An isoleucine on a strand near the target's C terminus stands out in this site, with several binder side chains gathered around it. The target is a DUF3846 domain-containing protein from Lentisphaerota, and the binder is an 85-residue minibinder. Every structure and binding outcome here is computed, with nothing measured.

Target sequence: MRGIKINPADRTITEVDVPNPNKSLQGLYDLIGCDLVQLVELDRGIILCCDEEGKLKPVTGAFTFFGNEELVIAGNAVILGGDASRFGKLHENIASFDMIVQWVAPEDVPEPKITLIPLAEERI

Starting binder, the first parent sequence: NIKRVRFIIDTGAPESPRRRGRGAGRIEVVLDAAEVARLLELNDEELLAQLSPPAARALSRSPKLMAQFRRELERGGRILAEAAQ

This is the structural model for those sequences.
């Protein structure tokens, strides 16, 4: 399946082939360099695959989109098409992402955090 | 009427209301008041043994994140206690 790999350590954006990502995450593990993948929907039909634990490891490079400091990705990532249920065809090309990706120095990556959310019971 | 607390452990891309991730990789812990009180009595090894493997793995790899989890657990306990009044 065609994907787009973002390598922030090398500051490169390249097309890649992801082997059967709907059957196995192994291709994503190999391309990203992780064993736990997080899925982030960037827009309709655009799924960012990244390291769920990227901020717990030594950061060699990072990036964001449109300078969004709330979405800083540590390490390599792969963009696929489809949705959260099933990967599919990616219609965008490298140029679409090259214009919006901004590299982030490792020292500027936010530390991991914990968010507490109080949960109310459903009421009638 | 607040009965439980959710802790989202953000070790990768942060979750936001507009950009919720789906699928693998979201680490969360959901606890009621009794569970929070019990976990606060445990040492770190005992605490990690009570959590899901992904949560235990994340917390064991960062002393700063563990200390933060302890603080958030105490805050969650206070919120639940106040809600019960």
């Amino acid at each position: 399946m065609r994907g787009i790999k973002i390598n922030p350590a090398d500051r490169t954006i390249t097309e890649v082939d992801v082997p059967n990502p709907n059957k196995s995450l192994q291709g994503l593990y190999d391309l990203i360099g992780c064993d736990l993948v997080q899925l982030v929907e960037l827009d309709r039909g655009i799924i960012l695959c990244c390291d769920e634990e990227g901020k717990l490891k030594p950061v060699t490079g990072a990036f964001t989109f449109f300078g969004n400091e709330e979405l800083v990705i540590a390490g390599n990532a792969v963009i696929l098409g489809g949705d959260a249920s099933r990967f599919g065809k990616l219609h965008e090309n490298i140029a679409s992402f090259d214009m919006i990706v901004q590299w982030v120095a490792p020292e500027d990556v936010p530390e991991p955090k914990i968010t507490l959310i109080p949960l109310a019971e459903e009421r009638i | 009427n607040i009965k439980r607390v959710r802790f989202i452990i953000d070790t990768g891309a942060p979750e936001s209301p507009r950009r919720r991730g789906r699928g693998a990789g979201r680490i969360e812990v959901v606890l009621d008041a009794a569970e929070v009180a019990r976990l606060l009595e445990l040492n770190d090894e005992e605490l990690l043994a009570q959590l899901s493997p992904p949560a235990a793995r994340a917390l064991s790899r960062s002393p700063k994140l563990m200390a933060q989890f302890r603080r958030e657990l105490e805050r969650g306990g206070r919120i639940l206690a106040e809600a019960a009044q």

The binder's first strand pairs with target residues 113 to 119, and its fourth helix covers that isoleucine, Ile114. A loop following the binder strand reaches target Gln38, Glu52 and Lys55, while the third helix forms salt bridges with target Asp35 and Glu53.

## Design 1

With Ala13Val and Gly25Pro, the design is expected to bind about as well as the parent sequence. Val13 keeps alanine's backbone hydrogen bond to target Gln38 and adds packing against Gln38, Leu71 and Ile73. Pro25 only grazes the target. Binder Thr11 loses a backbone bond to target Lys55, which may offset the added packing.

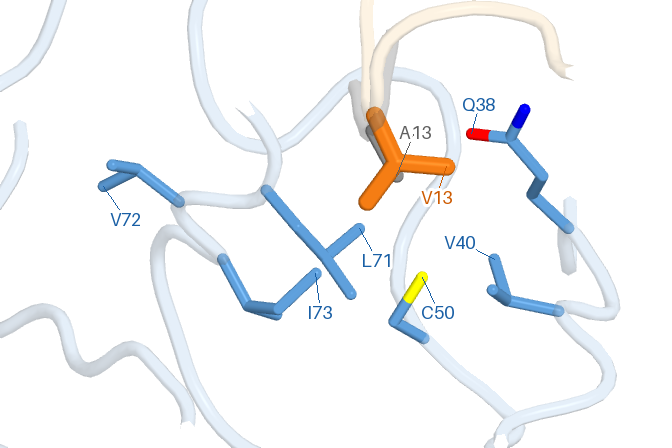
Ala13Val near target Gln38, Leu71 and Ile73, with the old side chain gray, the new one orange and target residues blue. Only one of the repeated predictions is pictured each time, with dashes for its possible hydrogen bonds; the text counts only contacts that most of the models share.

## Design 2

Pro17Val leaves expected binding essentially unchanged. Proline has no steady contact at this loop position, and valine only brushes target Glu70 and Leu71. Binder Arg22 gains packing on target Phe87, to no evident benefit.

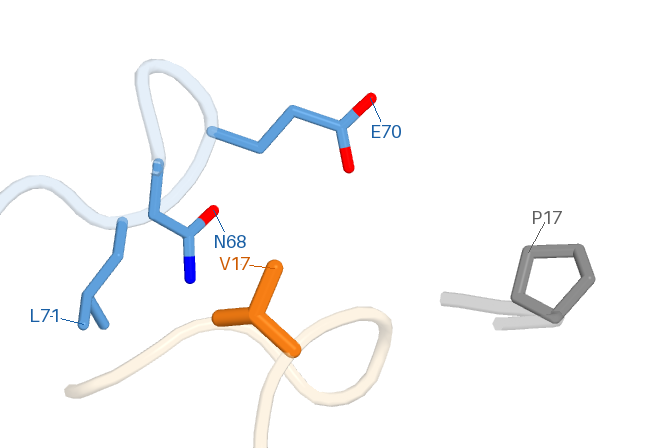
Pro17Val near target Glu70 and Leu71, with the old binder overlaid on the new pose.

## Design 3

Ala13Gly with Arg57Pro is expected to give a weaker binder. Gly13 loses the backbone bond to target Gln38, and Pro57 gives up arginine's salt bridges to target Asp35 and Glu53. The pose shifts, and binder residues 11 and 12 lose bonds to target Glu52 and Lys55. Lost charge pairing, proline in a helix and a looser loop could all contribute.

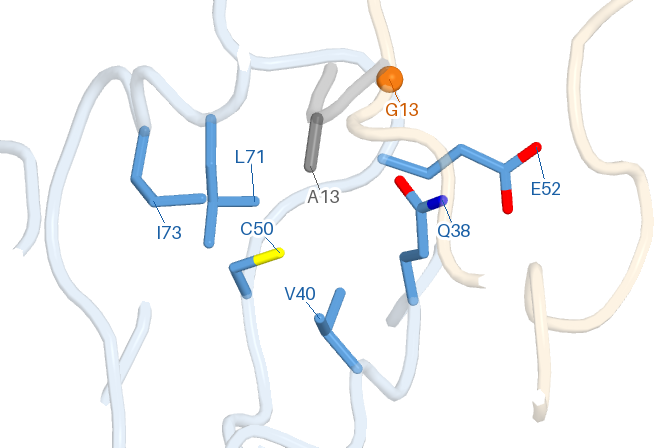
Ala13Gly beside target Gln38 and Glu52.

## Design 4

The design carrying Ser62Asn and Gln68Glu is expected to be a stronger binder. Glu68, in the fourth helix, retains glutamine's packing on target Lys113 and Ile114 and adds a hydrogen bond to the Ile114 backbone. A carboxylate is a good acceptor and may also suit the nearby lysine. Asn62, like serine, makes only light contact. Neither replacement can be credited alone, and both enter the parent sequence.

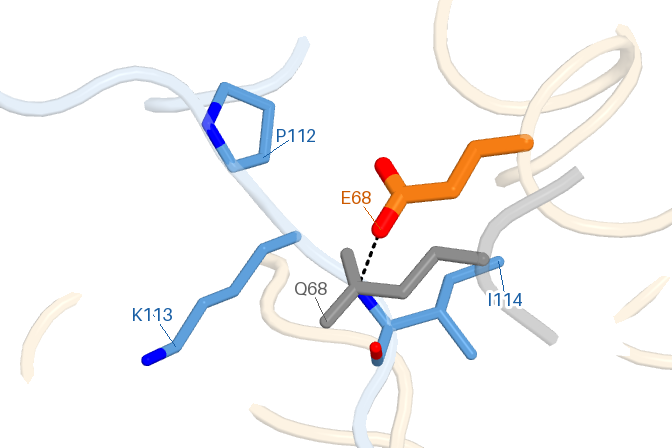
Gln68Glu beside target Pro112, Lys113 and Ile114.

## Design 5

Ala24Gln and Glu68Arg make little difference to expected binding. Loop residue 24 bonds to target Glu52 through its backbone with either side chain. Arg68 still packs on target Ile114 but loses the hydrogen bond and the Lys113 contact, suggesting that glutamate is dispensable, at least in this combination.

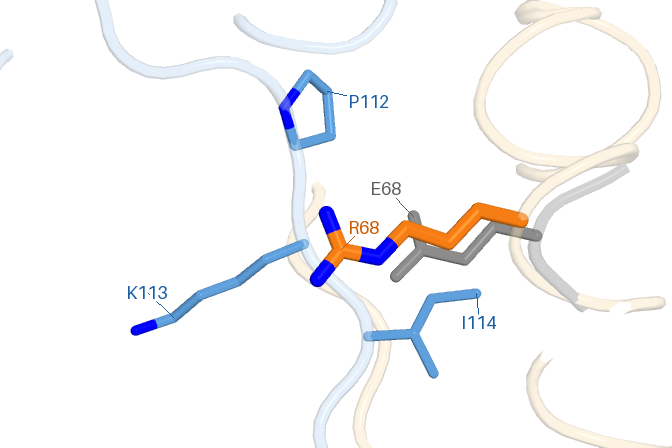
Glu68Arg beside target Lys113 and Ile114.

## Design 6

Gly21Leu is expected to make a stronger binder and joins the parent sequence. Glycine grazes target Ala84, and leucine only grazes Leu39, so the gain is probably indirect, perhaps through restricting the loop. Binder Pro14 now packs on target Ile73, Arg6 packs on target Ile117, and Arg18 pairs with target Asp43. Binder Thr11 loses its bonds to target Glu52 and Gly54.

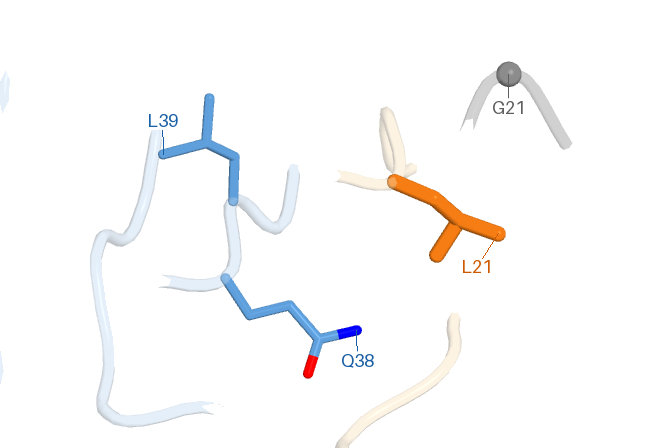
Gly21Leu near target Gln38 and Leu39, with the old binder overlaid on the new pose.

## Design 7

After Glu15Pro and Arg18Asn, expected binding stays about level. Pro15 packs on target Val40, whereas glutamate only skims Leu71. Neutral Asn18 loses the salt bridge to target Asp43. Binder Thr11 regains backbone bonds as the first strand sheds some contacts, so gains and losses may cancel.

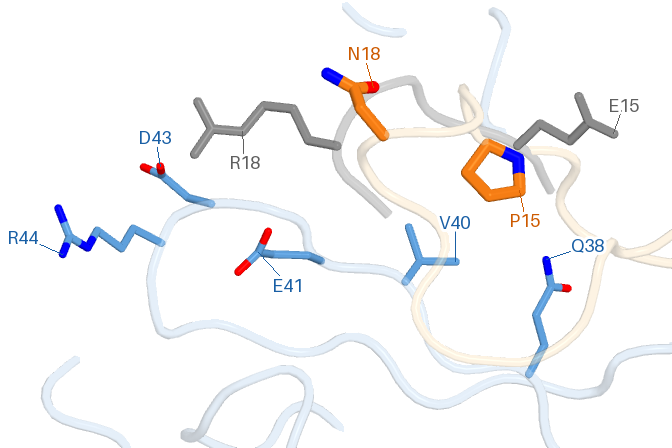
Arg18Asn and Glu15Pro near target Val40, Glu41 and Asp43.

## Design 8

A stronger binder is expected from Glu15Gln with Arg19Leu, and both are carried into the parent sequence. Gln15 lightly touches target Val40 as well as Leu71. Leu19 brushes target Glu41 and Ala84, where arginine has no steady contact. These slight contacts do not explain the gain, though removing a negative charge near the acidic Glu41 might help.

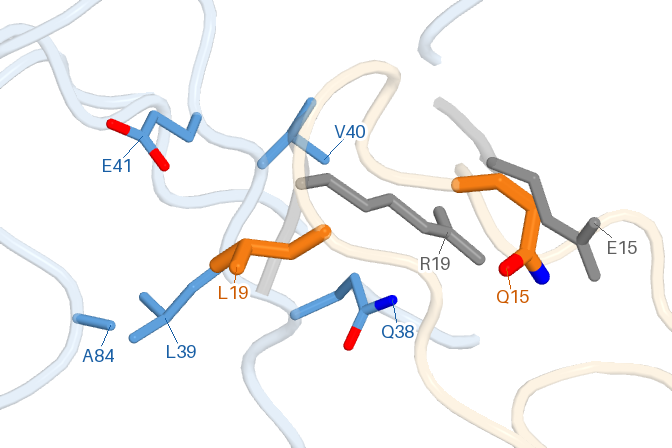
Arg19Leu and Glu15Gln near target Val40, Glu41 and Ala84.

## Design 9

With Arg6Glu and Ser16Gly, the design is expected to be a far weaker binder. In the parent sequence, strand residue Arg6 pairs with the backbone of target Ile117 and lies against Ile117 and Leu119. Ser16 packs on target Val40 and bonds to the Glu41 backbone. The variant has no reliably predicted pose, so its contacts cannot be compared.

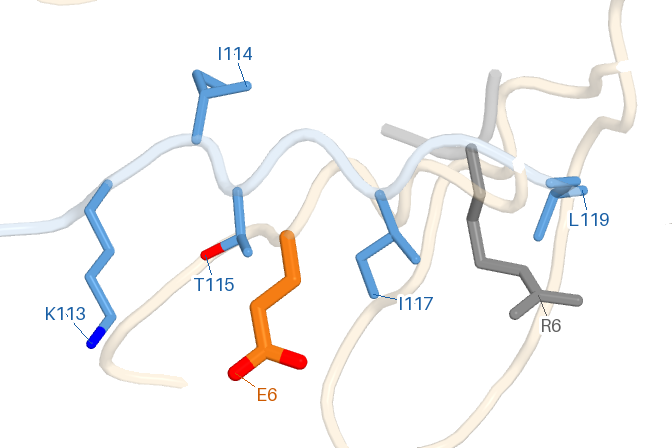
Arg6Glu near target Ile117 and Leu119, with the variant overlaid on the earlier pose.

## Design 10

Ser16Gly with Leu19Arg is expected to bind much like the parent sequence. Gly16 loses serine's hydrogen bond and most of its packing. Arg19 forms a salt bridge with target Glu41, and binder Arg18 forms one with target Asp43. This tolerance of glycine points toward Arg6Glu as the main liability in design 9.

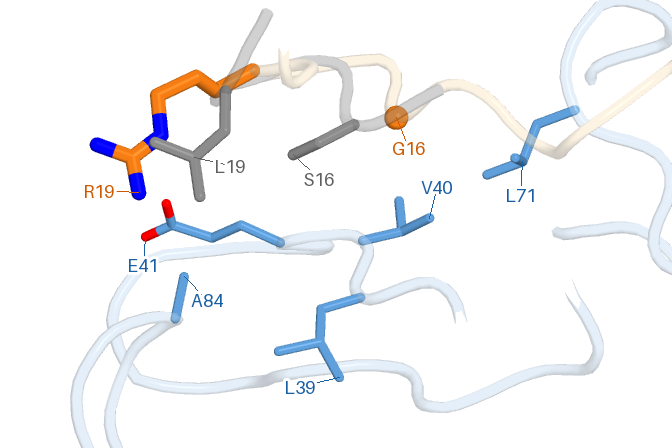
Leu19Arg and Ser16Gly near target Val40, Glu41 and Leu71.

## Design 11

Leu19Met is expected to yield a weaker binder. Methionine makes more contact than leucine, packing on target Val40 and forming a backbone bond with Glu41. However, binder Pro14 loses its bond to target Gln38 and its packing on Cys50, while binder Thr11 gains bonds to target Glu52, Gly54 and Lys55. This rearrangement of the loop may cost more than methionine adds.

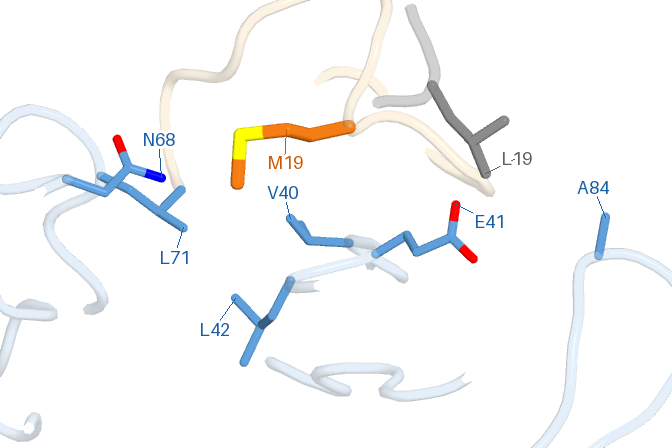
Leu19Met beside target Val40, Glu41 and Ala84.

## Design 12

Arg4Leu and Asp10Asn together are expected to make a much weaker binder. Leu4 keeps arginine's contacts with target Leu119 and adds packing on Glu122 and Arg123. Asn10 loses aspartate's backbone bond with target Lys113, and binder Asn1 loses its bond with target Glu121. Fraying at both ends of the strand is a plausible cause, and binder Pro14 again releases target Gln38.

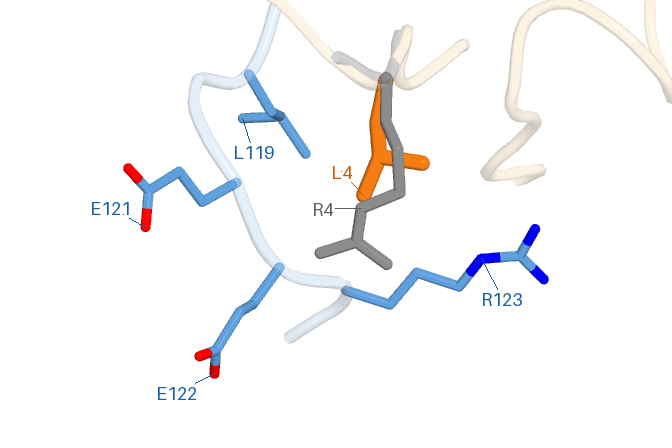
Arg4Leu near target Leu119, Glu122 and Arg123, with the old binder overlaid on the new pose.

## Design 13

Pro17Val, now in the current parent sequence, is expected to give a far weaker binder. Proline only brushes target Val40 and Glu41, and valine has no steady contact. Yet binder Pro14 and Ser16 lose their bonds to target Gln38 and Glu41. The rigid ring probably supports a loop shape that the starting binder, indifferent to this replacement in design 2, does not rely on.

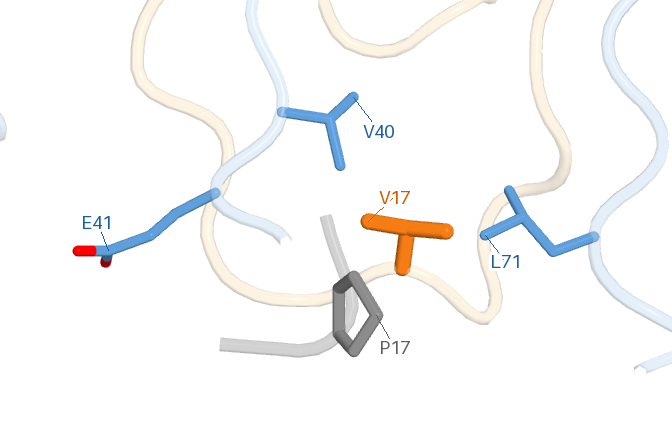
Pro17Val near target Val40, Glu41 and Leu71.

## Design 14

The design with Arg6Glu and Gln15Pro is expected to be a weaker binder. Glu6 preserves strand pairing and the contact with target Leu119 but no longer packs on Ile117. Pro15 loses glutamine's light contacts. Binder Asp10 and Pro14 also lose their bonds to target Lys113 and Gln38, and either replacement could be responsible.

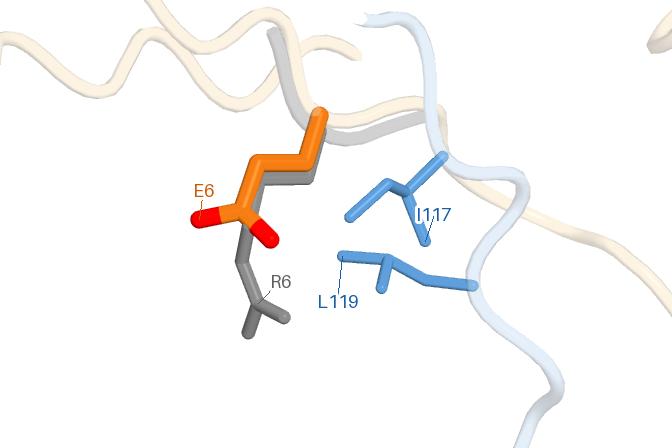
Arg6Glu near target Ile117 and Leu119, with the old binder overlaid on the new pose.

## Design 15

Ser16Gly alone has no clear effect on expected binding. The bond to the target Glu41 backbone disappears, and packing on Val40 fades to a light touch. Serine's contacts therefore seem dispensable, strengthening the case against Arg6Glu in design 9.

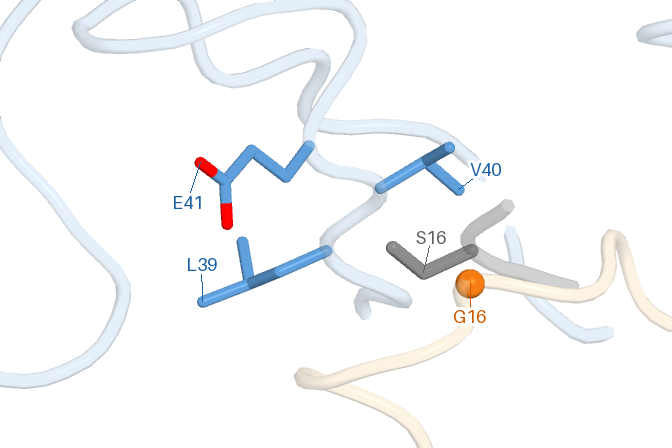
Ser16Gly beside target Val40 and Glu41.

## Design 16

Arg6Met is expected to produce a far weaker binder. Methionine reproduces arginine's backbone bond and its packing on target Ile117 and Leu119, so local contacts do not explain the result. Farther away, binder Asp10 loses its bond with target Lys113, and the loop rearranges as in design 11. Arginine's charge may matter, although it forms no salt bridge with the target.

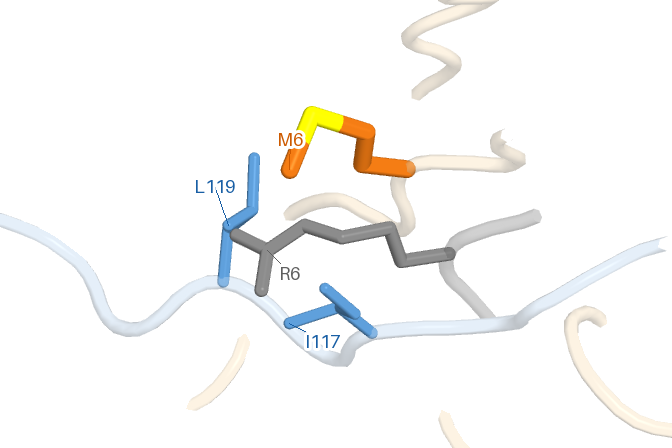
Arg6Met beside target Ile117 and Leu119.

## Design 17

A much weaker binder is expected from Pro17Val with Arg18Asn. Neither new residue contacts the target steadily. Arginine's salt bridge with target Glu41 is lost, as is its unfavorable closeness to target Arg44, and binder Pro14 releases target Gln38 and Cys50. Since Pro17Val alone causes a large predicted loss, the effect of Asn18 is unclear.

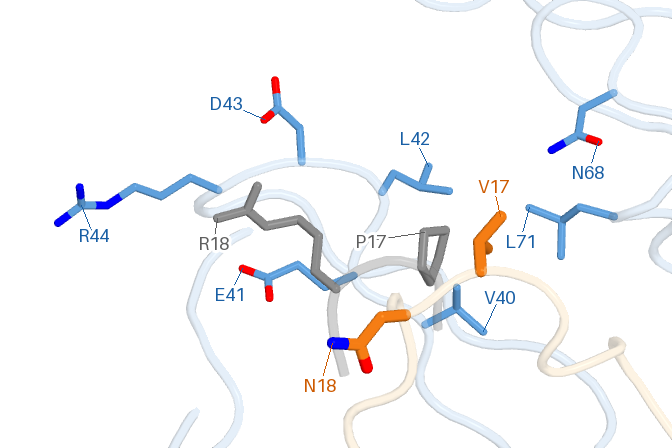
Arg18Asn and Pro17Val near target Glu41, Asp43 and Arg44.

## Design 18

Combining Arg6Glu with Pro17Val is expected to give a far weaker binder. Glu6 keeps its backbone bond but loses packing on target Ile117, and Val17 has no steady contact. Binder Pro14 loses its hold on target Gln38, Cys50 and Ile73, consistent with the loop depending on Pro17.

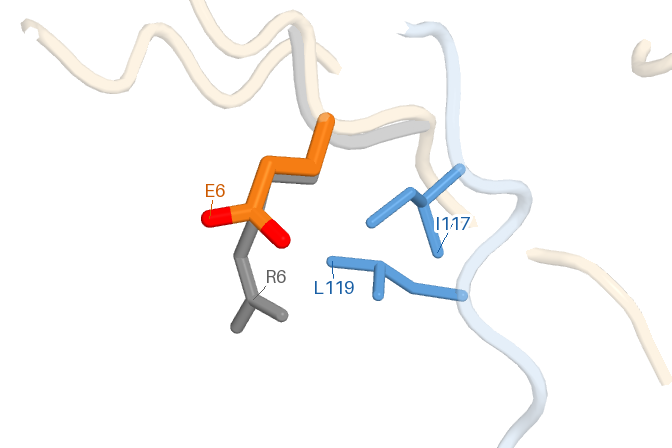
Arg6Glu near target Ile117 and Leu119, with the old binder overlaid on the new pose.

## Design 19

With Arg6Ile and Pro17Arg, the design is expected to be a much weaker binder. Isoleucine generally suits strands, but here it packs on target Leu119 without reaching Ile117. Arg17 finds no steady partner despite the nearby acidic residues, and binder Pro14 loses the same contacts as in design 18. The two replacements' effects cannot be separated.

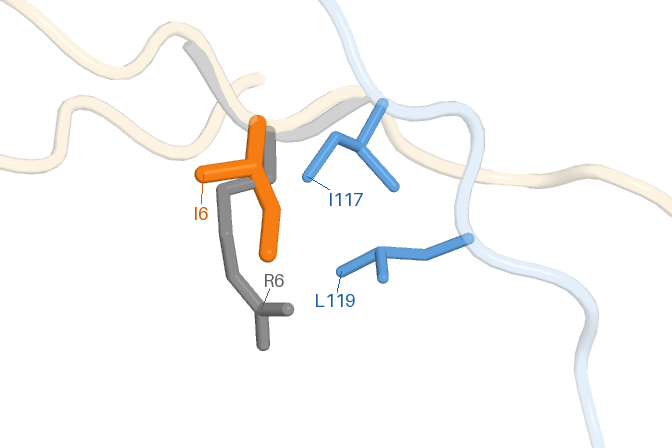
Arg6Ile near target Ile117 and Leu119, with the old binder overlaid on the new pose.

## What the predictions favor

Design 8 is the best overall, carrying Glu15Gln, Arg19Leu, Gly21Leu, Ser62Asn and Gln68Glu. Its interface is confidently modelled, and it is expected to be a far stronger binder than the starting design.

Final sequence: NIKRVRFIIDTGAPQSPRLRLRGAGRIEVVLDAAEVARLLELNDEELLAQLSPPAARALSRNPKLMAEFRRELERGGRILAEAAQ

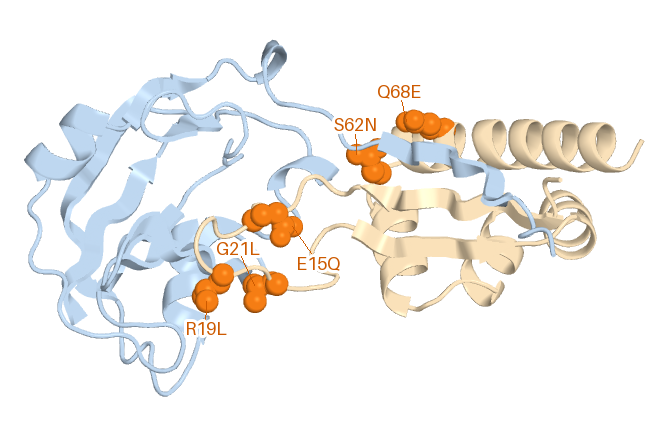
The final complex, with the target pale blue, the binder pale orange and side chains that differ from the start as orange spheres.

The predictions favor a binder strand paired along target Lys113 to Leu119, with arginine at binder position 6. Hydrophobic binder residues Val5, Phe7, Ile9, Leu65 and Phe69 cover target Ile114 and Leu116. Binder Glu68 offers an acceptor to the Ile114 backbone, though arginine appears tolerated there. Basic side chains at binder positions 57 and 61 meet target Asp35 and Glu53, and one at 64 meets target Glu111.

In the binder loop, the predictions favor Pro14 seated against target Gln38, Cys50 and Ile73, with proline at 17, leucine over glycine at 21 and leucine over methionine at 19. Position 16 accepts serine or glycine. They argue against replacing Arg6 or, in the final loop, Pro17, and against changes that loosen the strand's ends or unseat Pro14, even when new contacts appear elsewhere.